# Editing a nanobody against a YcfA-like protein

Target, a YcfA-like protein: MPKLPRLTAKEAEKLLFDADFILLRTQGSHRIYLKNEIRVVVPFHSGKIRHPKITKQVIKAIEETNQ

Starting binder, a 126-residue nanobody (VHH): QVQLVESGGGLVQAGGSLRLSCAASGRTISEYFFGWFRQAPGKEREIVGAISEDGDYAYYADSVRGRVTISRDYAQNTVYLQMNSLKPEDTAVYYCAAIDGLMSFRINRWRNYDYWGQGTQVTVSS

Here is the predicted structure of the unmutated complex.
Amino acid sequence: MPKLPRLTAKEAEKLLFDADFILLRTQGSHRIYLKNEIRVVVPFHSGKIRHPKITKQVIKAIEETNQ
Amino acid sequence: QVQLVESGGGLVQAGGSLRLSCAASGRTISEYFFGWFRQAPGKEREIVGAISEDGDYAYYADSVRGRVTISRDYAQNTVYLQMNSLKPEDTAVYYCAAIDGLMSFRINRWRNYDYWGQGTQVTVSS
């Protein structure tokens, strides 16, 4: 399995915006992004995103919209 | 955790209206993103529409756009689907479904939703 990049929340947001996601809303420390029917949630804390599932979900969402 | 019960289905003439209710218990609806789905015999469940946790974002399938409205009543802990100008092709079992609002998912993919009601039959006669 290829190794996923380690991202900060800001880096994930930049990737989402580069892929034409919009910031739909903020709920607490979480930001919710949308493109078409794909909804992605990123927790905003300092440093690298702690849960690898979140990073995987961001990358997967971007890959699916580029196809 | 959250339990969902649909009601309000029935037999209606083409051109008529129905309001379906999805009563939630165990948790407040403000924690969930809700979808309404329907399933006709021999078909896969398909999205009808969806509404965000705060009610400010709604999604509607093209086949029903302009004819349905989803709303929330936080005091009654209930989500509604108002259907107008009903057509025979709207005949189906209608389901409400919920997913935690802090999850990433595809809005129109029924397999992404974690909590489901038992469904309510809507039959539209010509």
């Amino acid at each position: 399995m290829p190794k996923l990049p380690r991202l900060t929340a800001k880096e994930a947001e930049k990737l989402l915006f580069d892929a034409d996601f919009i910031l739909l809303r903020t709920q607490g420390s979480h930001r919710i992004y949308l493109k078409n029917e794909i909804r992605v949630v990123v927790p905003f804390h300092s440093g690298k995103i702690r849960h690898p599932k979140i990073t995987k979900q961001v990358i997967k969402a971007i890959e699916e919209t580029n196809q | 955790q959250v339990q969902l019960v649909e009601s309000g289905g029935g037999l209606v003439q083409a051109g008529g209206s129905l309001r379906l209710s999805c009563a939630a218990s165990g948790r407040t609806i403000s924690e969930y993103f809700f979808g309404w789905f329907r399933q006709a015999p021999g078909k896969e469940r398909e999205i009808v529409g969806a509404i965000s946790e705060d009610g400010d974002y709604a999604y509607y399938a093209d086949s029903v756009r302009g004819r349905v409205t989803i709303s929330r009543d936080y005091a009654q802990n209930t989500v509604y689907l108002q259907m107008n100008s009903l057509k025979p092709e709207d005949t189906a079992v209608y389901y409400c479904a919920a997913i935690d609002g802090l999850m990433s998912f595809r809005i129109n993919r029924w397999r992404n939703y974690d909590y489901w009601g038992q469904g309510t039959q809507v039959t539209v006669s010509s």

The site is a patch of the target's sheet (R25, Q27, H30 and R39 to V41), flanked by loop residue E37 and a helical face carrying Q57, K60 and E64. At the start, the binder's CDR3 runs along the target's E37 to V41, with hydrogen bonds from the backbones of F105 and I107 and the side chain of S104. In CDR2, E53 and D54 form salt bridges with the target's R25, and E53 also pairs with R39.

Numbering is sequential along each chain, not by an antibody scheme. All structures and binding effects here come from computation, not experiment. Each variant is built on and compared with the reference, meaning the best design so far.

## 1. L102->H

L102->H in CDR3 is predicted to weaken binding. The leucine rests against the target's Q27 and H30, whereas the histidine variant cannot be placed reliably. A flat, polar ring may be a poor substitute for a flexible hydrocarbon here.

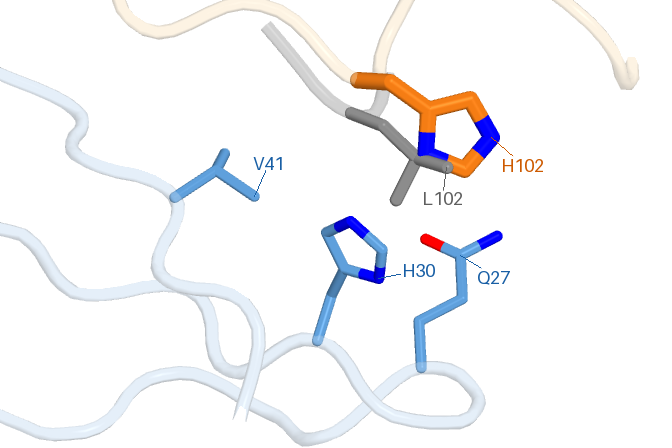
L102->H near the target's Q27, H30 and V41, with the old side chain gray, the new one orange and target residues blue. These views use one predicted model apiece and draw its polar contacts as dashes; the text counts only contacts that most of the models share.

## 2. L102->V and I107->E

With L102->V and I107->E, both in CDR3, the modelled interface deteriorates sharply. No dependable pose emerges. Valine shortens the side chain that reached the target's Q27 and H30, while glutamate puts a negative charge where I107 lay against the target's acidic E37. Either could be responsible.

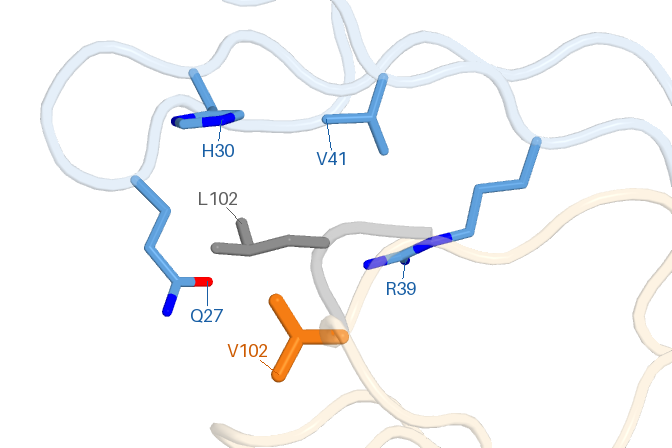
L102->V near the target's Q27, H30, R39 and V41, with the variant overlaid on the earlier pose.

## 3. S104->D

The predicted effect of S104->D in CDR3 is strongly negative. Serine sits against the target's V40 and hydrogen-bonds to the backbone of V41; with aspartate, the binding mode becomes uncertain. A carboxylate is costly to strip of water and cannot donate a hydrogen bond as a hydroxyl can, which probably makes it a bad fit.

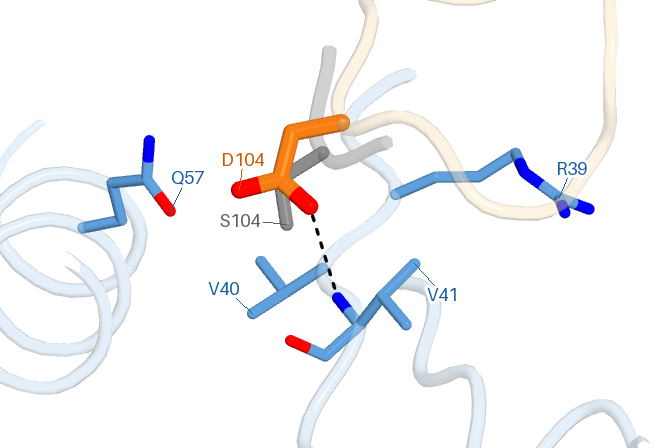
S104->D beside the target's R39, V40, V41 and Q57.

## 4. D54->K

D54->K in CDR2 is predicted to strengthen binding, and the variant becomes the reference. Position 54 gives up its salt bridge with the target's R25, but the lysine still lies against that arginine and the binder's D56 picks up a bridge to it. With E53 and D56 nearby, the loop may have had more acid than it could use.

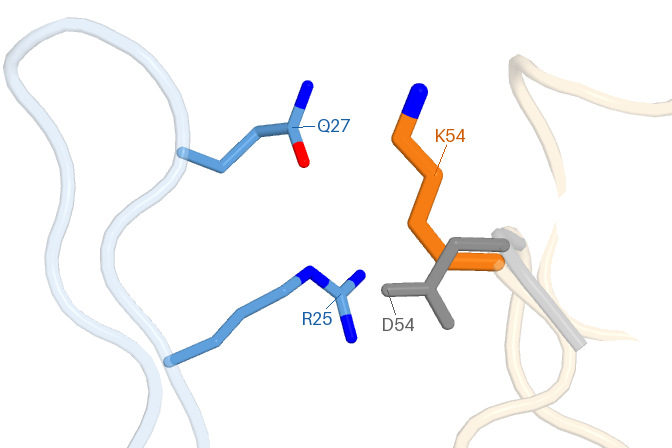
D54->K with the target's R25 and Q27.

## 5. Y59->N and S104->Y

Combining Y59->N in CDR2 with S104->Y in CDR3 gives a much poorer predicted binder. Asparagine loses the tyrosine's contact with the target's E37, although the binder's N108 gains a hydrogen bond there. Y104 keeps touching the target's V40 and Q57, reaches A61 and hydrogen-bonds to E64, but the bond to the V41 backbone is gone. Reaching the helix may not make up for that loss, though the two edits are not separated.

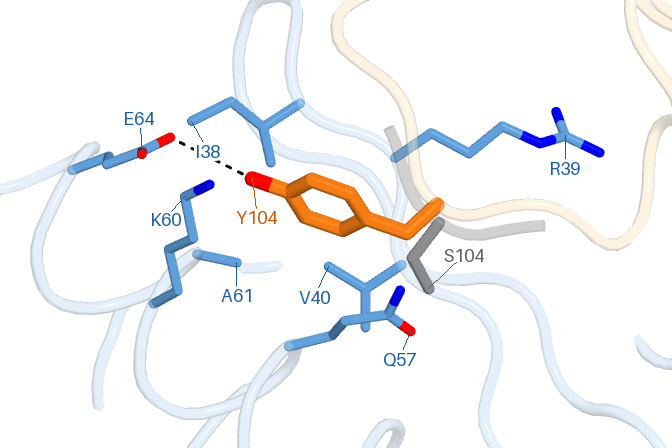
S104->Y among the target's I38, R39, V40, Q57, K60, A61 and E64.

## 6. Y59->H

Y59->H alone leaves predicted binding about the same, so the reference stays. Histidine fails to keep the tyrosine's contact with the target's E37, suggesting that this contact is dispensable. That points to S104->Y as the likelier problem in variant 5, although asparagine and histidine need not behave alike.

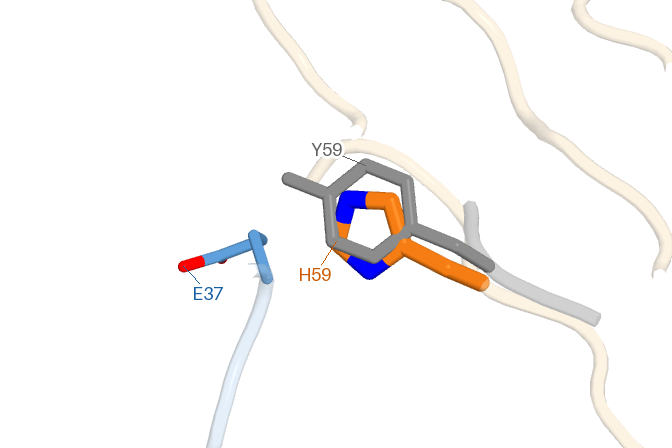
Y59->H next to the target's E37.

## 7. S104->T and N112->D

The modelled interface improves with S104->T and N112->D in CDR3, and both edits enter the reference. Threonine retains serine's contacts with the target's V40 and Q57 and its hydrogen bond to the V41 backbone. Its extra methyl could fill space or steady the loop. Position 112 makes no lasting target contact before or after, while the binder's Y59 regains a hydrogen bond to E37. Neither edit can be credited alone.

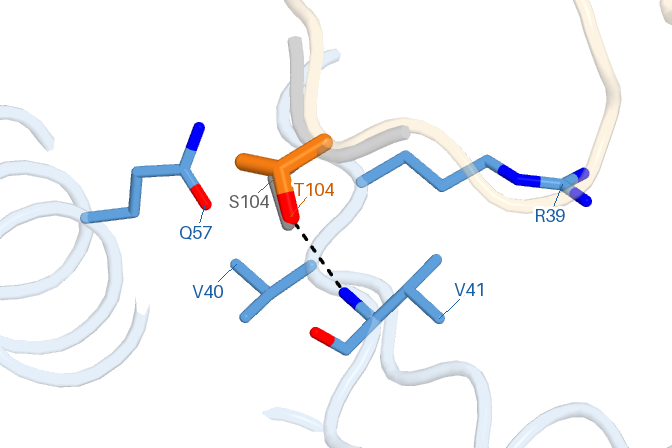
S104->T alongside the target's R39, V40, V41 and Q57.

## 8. T28->S and S52->A

T28->S in CDR1 plus S52->A in CDR2 has an essentially neutral predicted effect, and neither is kept. Position 28 stays clear of the target. S52 only grazes the target's R25 and R39, and alanine still grazes R39, so the hydroxyl appears to add little.

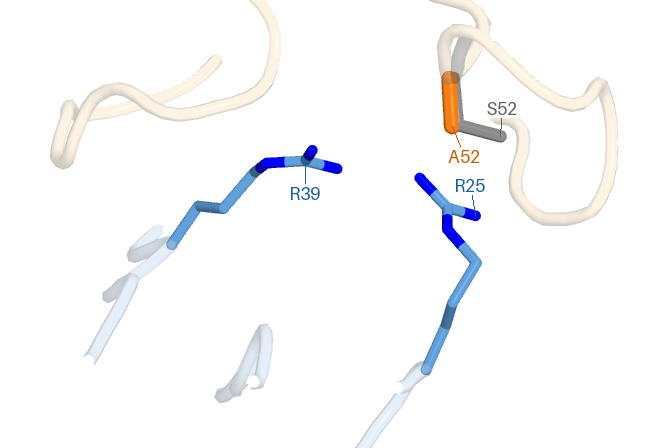
S52->A near the target's R25 and R39.

## 9. K54->A and W110->A

With K54->A in CDR2 and W110->A in CDR3, predicted binding hardly changes and the reference stands. Alanine still touches the target's R25, and position 110 has no regular contact in either form. Unless the edits offset each other, the gain in variant 4 probably owes more to removing aspartate than to adding lysine.

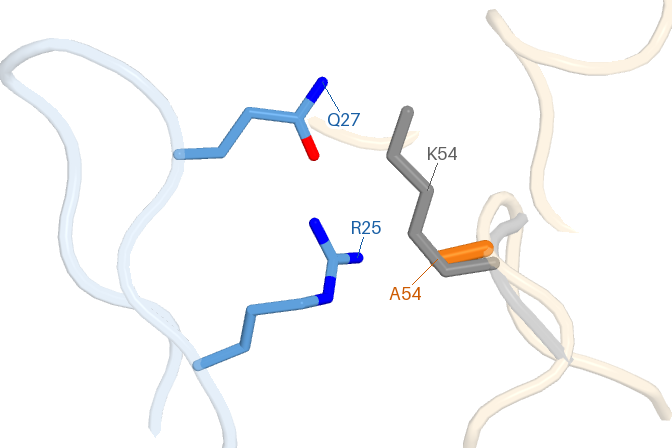
K54->A with the target's R25 and Q27.

## 10. G101->K and L102->I

The neighbouring CDR3 edits G101->K and L102->I are predicted to impair binding severely. Lysine preserves glycine's backbone hydrogen bond to the target's R39. Isoleucine, however, only brushes H30 and V41, where leucine sat firmly against H30. Adding a side chain right next to a residue branched at its beta carbon may make this stretch harder to seat.

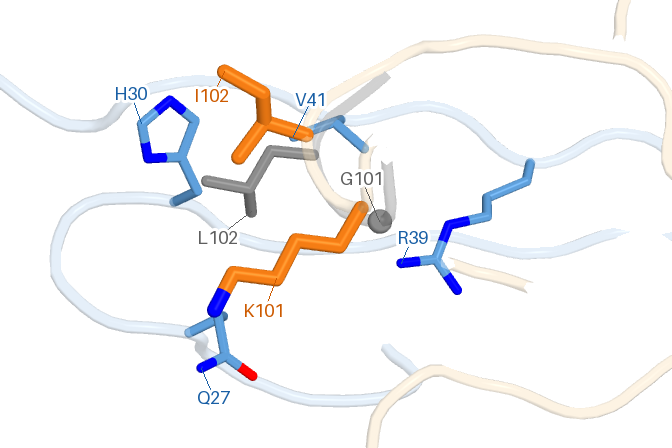
G101->K and L102->I near the target's Q27, H30, R39 and V41.

## 11. L102->I

On its own, L102->I makes a poorer predicted binder. Isoleucine keeps the contact with the target's H30, but the binder's R109 now comes close to the like-charged K60, perhaps through a shift in the loop. The loss is smaller than in variant 10, so K101 seems to have added to the cost in that combination.

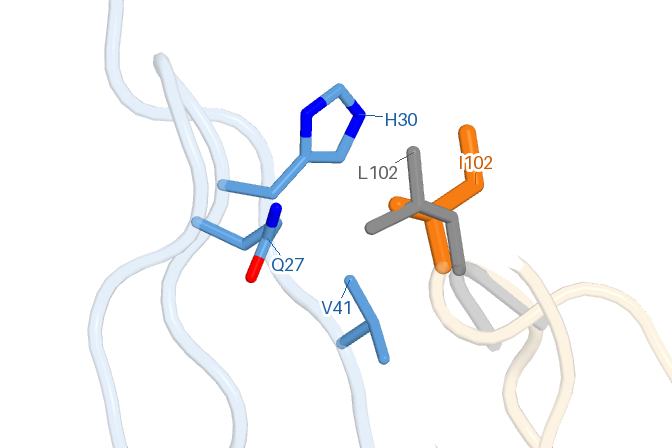
L102->I facing the target's Q27, H30 and V41.

## 12. R106->Y

R106->Y in CDR3 is predicted to weaken binding greatly. The arginine lies against the target's I38, and in the starting design it also formed a salt bridge with E64. The tyrosine variant has no well-defined placement. A rigid, neutral ring probably cannot replace a long, positive side chain between the acidic E37 and E64.

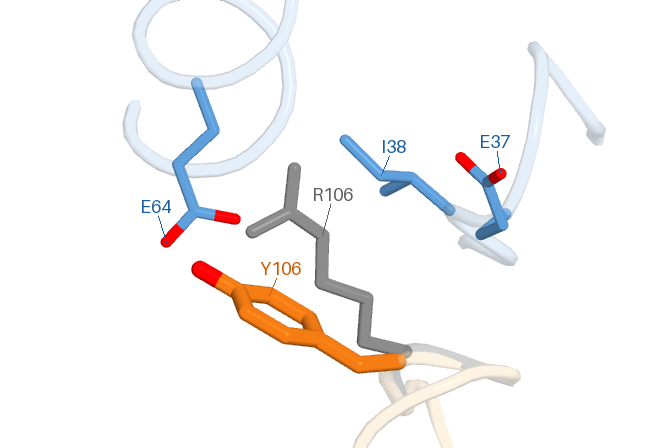
R106->Y near the target's E37, I38 and E64, with the variant overlaid on the earlier pose.

## 13. A58->T

A58->T in CDR2 makes no real difference to predicted binding and is not adopted. Neither residue holds a contact with the target, so the added hydroxyl and methyl have no evident partner there.

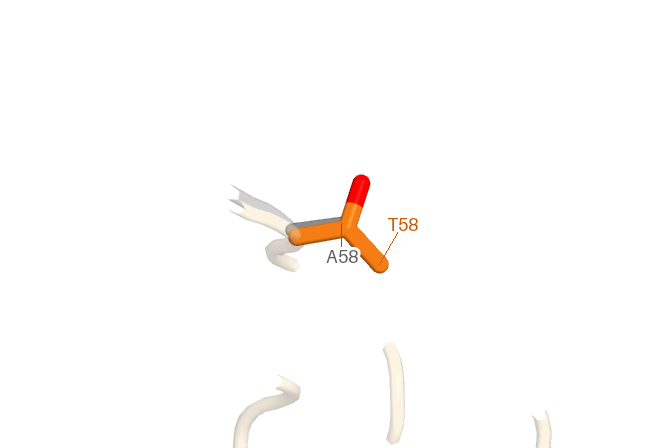
A58->T, with no target residue close enough to draw.

## 14. S52->A and L102->I

Pairing S52->A with L102->I leaves the modelled interface about as good as the reference, which is retained. A52 grazes the target's R25 and R39 as serine did, and I102 stays against H30, while the binder's Y59 loses touch with E37. The contacts do not explain why the penalty of variant 11 disappears, but isoleucine's cost seems to depend on context.

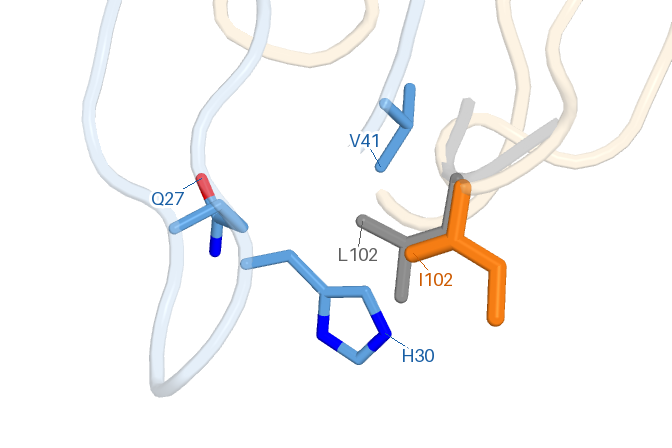
L102->I with the target's Q27, H30 and V41.

## 15. R111->G

The predicted effect of R111->G in CDR3 is negligible, and the reference is unchanged. Neither arginine nor glycine engages the target consistently. Together with variant 9, this suggests that the loop can spare large side chains at 110 or 111.

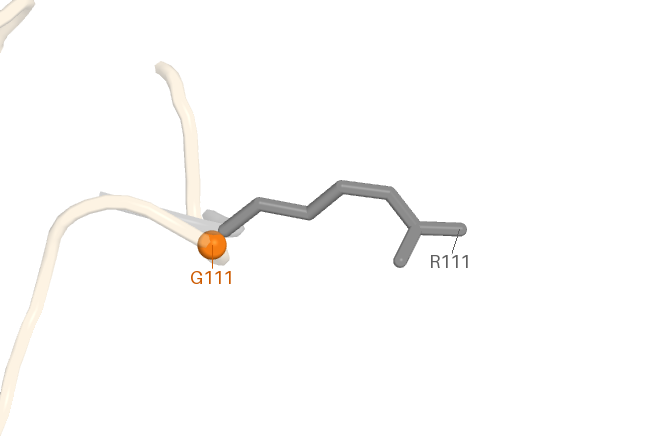
R111->G, with no target residue near enough to show.

## 16. L102->V and F105->Y

L102->V together with F105->Y, both in CDR3, yields a far poorer predicted binder. Its position on the target is unresolved. F105 had paired backbone to backbone with the target's R39 and leaned on that residue, and an added hydroxyl might disturb the fit. But valine at 102, which may be too short for the target's H30, also featured in the large loss of variant 2, so tyrosine cannot be singled out.

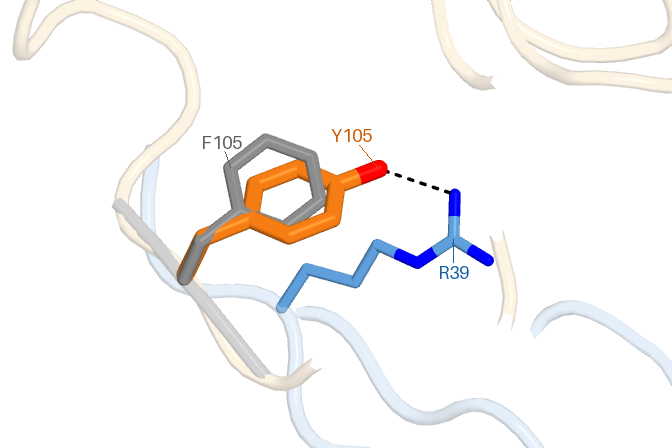
F105->Y beside the target's R39.

## 17. Y57->V, G101->K and M103->S

Y57->V in CDR2, with G101->K and M103->S in CDR3, is predicted to improve binding, and all three pass into the reference. K101 keeps the backbone hydrogen bond to the target's R39 and adds contact with Q27. S103 skims R39 and V41 as methionine did, and the binder's I107 now touches R39 too.

There are apparent costs. Valine drops the tyrosine's contacts with the target's L24 and L34, the D56 bridge to R25 and the Y59 hydrogen bond to E37 disappear, and the binder's R109 approaches K60. A better-seated CDR3 may outweigh these. Unlike in variant 10, K101 is followed by leucine and a small serine, which could help accommodate it, but no edit is isolated.

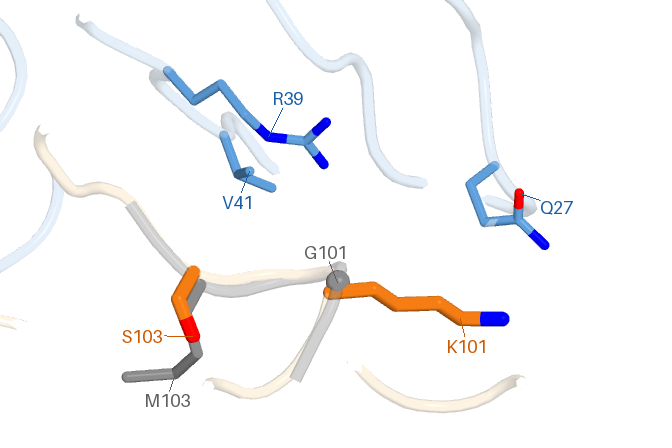
G101->K and M103->S near the target's Q27, R39 and V41.

## 18. T104->D and R109->S

With T104->D and R109->S in CDR3, the predicted effect is heavily negative. The variant finds no trustworthy pose. Aspartate replaces the hydroxyl-bearing residue bonded to the target's V41 backbone, while serine removes an arginine that bridged to E64 despite lying near K60. Variant 3 suggests that aspartate alone could account for this, leaving the value of R109 open.

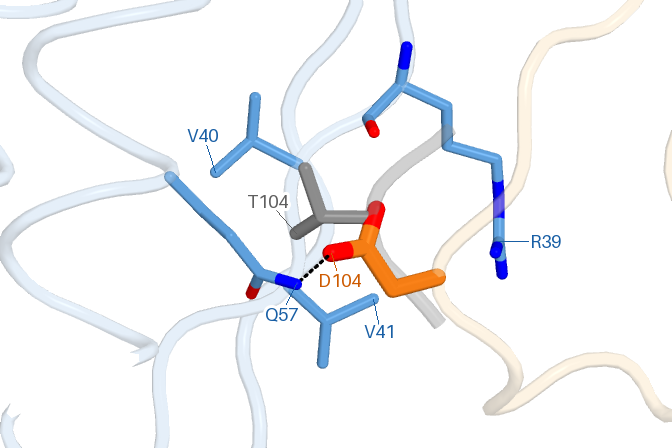
T104->D beside the target's R39, V40, V41 and Q57.

## 19. E53->Q, S103->I and R106->K

The modelled interface deteriorates markedly with E53->Q in CDR2 plus S103->I and R106->K in CDR3. Glutamine trades salt bridges with the target's R25 and R39 for hydrogen bonds to Q27 and R39. K106 still touches the target's E37 and I38 but lacks arginine's bridges to E37 and E64. I103 remains marginal to the interface.

Elsewhere, the binder's I107 loses R39, while D56 regains its bridge to R25 and R109 no longer sits close to K60. The lost charge pairs at 53 and 106 are the most plausible cause, though their shares are unknown.

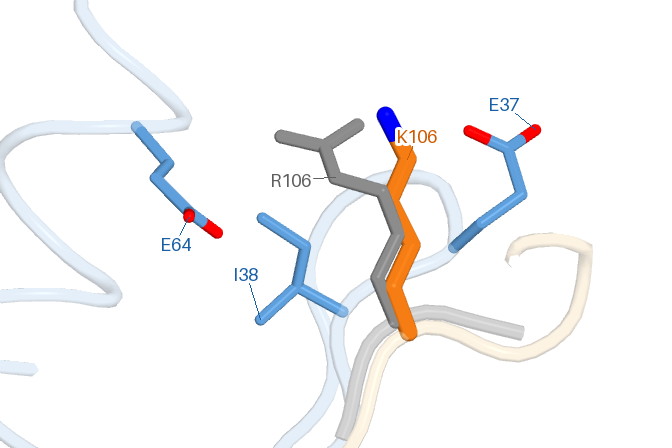
R106->K among the target's E37, I38 and E64.

## What the predictions favor

The best design is variant 17, which carries D54->K, Y57->V, G101->K, M103->S, S104->T and N112->D. It is a far better predicted binder than the start, and its interface is modelled with confidence.

Final sequence: QVQLVESGGGLVQAGGSLRLSCAASGRTISEYFFGWFRQAPGKEREIVGAISEKGDVAYYADSVRGRVTISRDYAQNTVYLQMNSLKPEDTAVYYCAAIDKLSTFRINRWRDYDYWGQGTQVTVSS

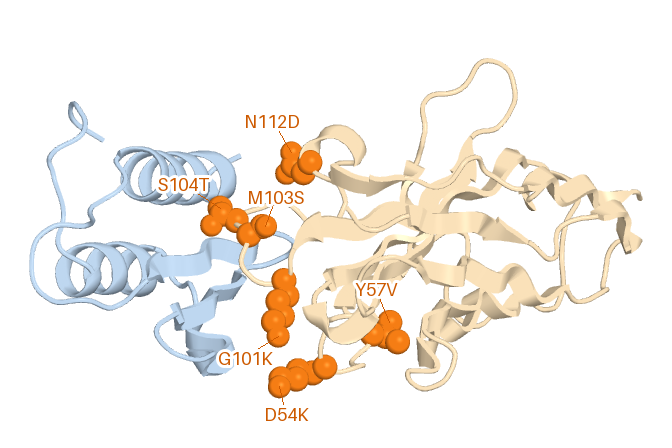
The whole final complex, with the target pale blue, the binder pale orange and side chains that differ from the start as orange spheres.

The predictions favor a CDR3 that follows the target's E37 to V41, with backbone hydrogen bonds from binder positions 101, 105 and 107. Along it, they prefer leucine at 102 against Q27 and H30, a small hydroxyl-bearing serine or threonine at 104 for the V41 backbone, and arginine at 106 between E37 and E64. F105 and I107 are worth retaining, although each was changed only alongside L102->V. Lysine at 101 can reach Q27, but its value depends on the accompanying edits.

Outside CDR3, the favored design keeps F33 against the target's R39 and an acidic E53 paired with R25 and R39. Position 54 does better without aspartate, and positions 28, 52, 58, 59, 110 and 111 tolerate at least some change.

The substitutions to avoid, on these predictions, are aspartate and probably tyrosine at 104, histidine and probably valine at 102, and tyrosine at 106. Isoleucine at 102 is neutral at best, and giving up the salt bridges of E53 and R106 together looks costly.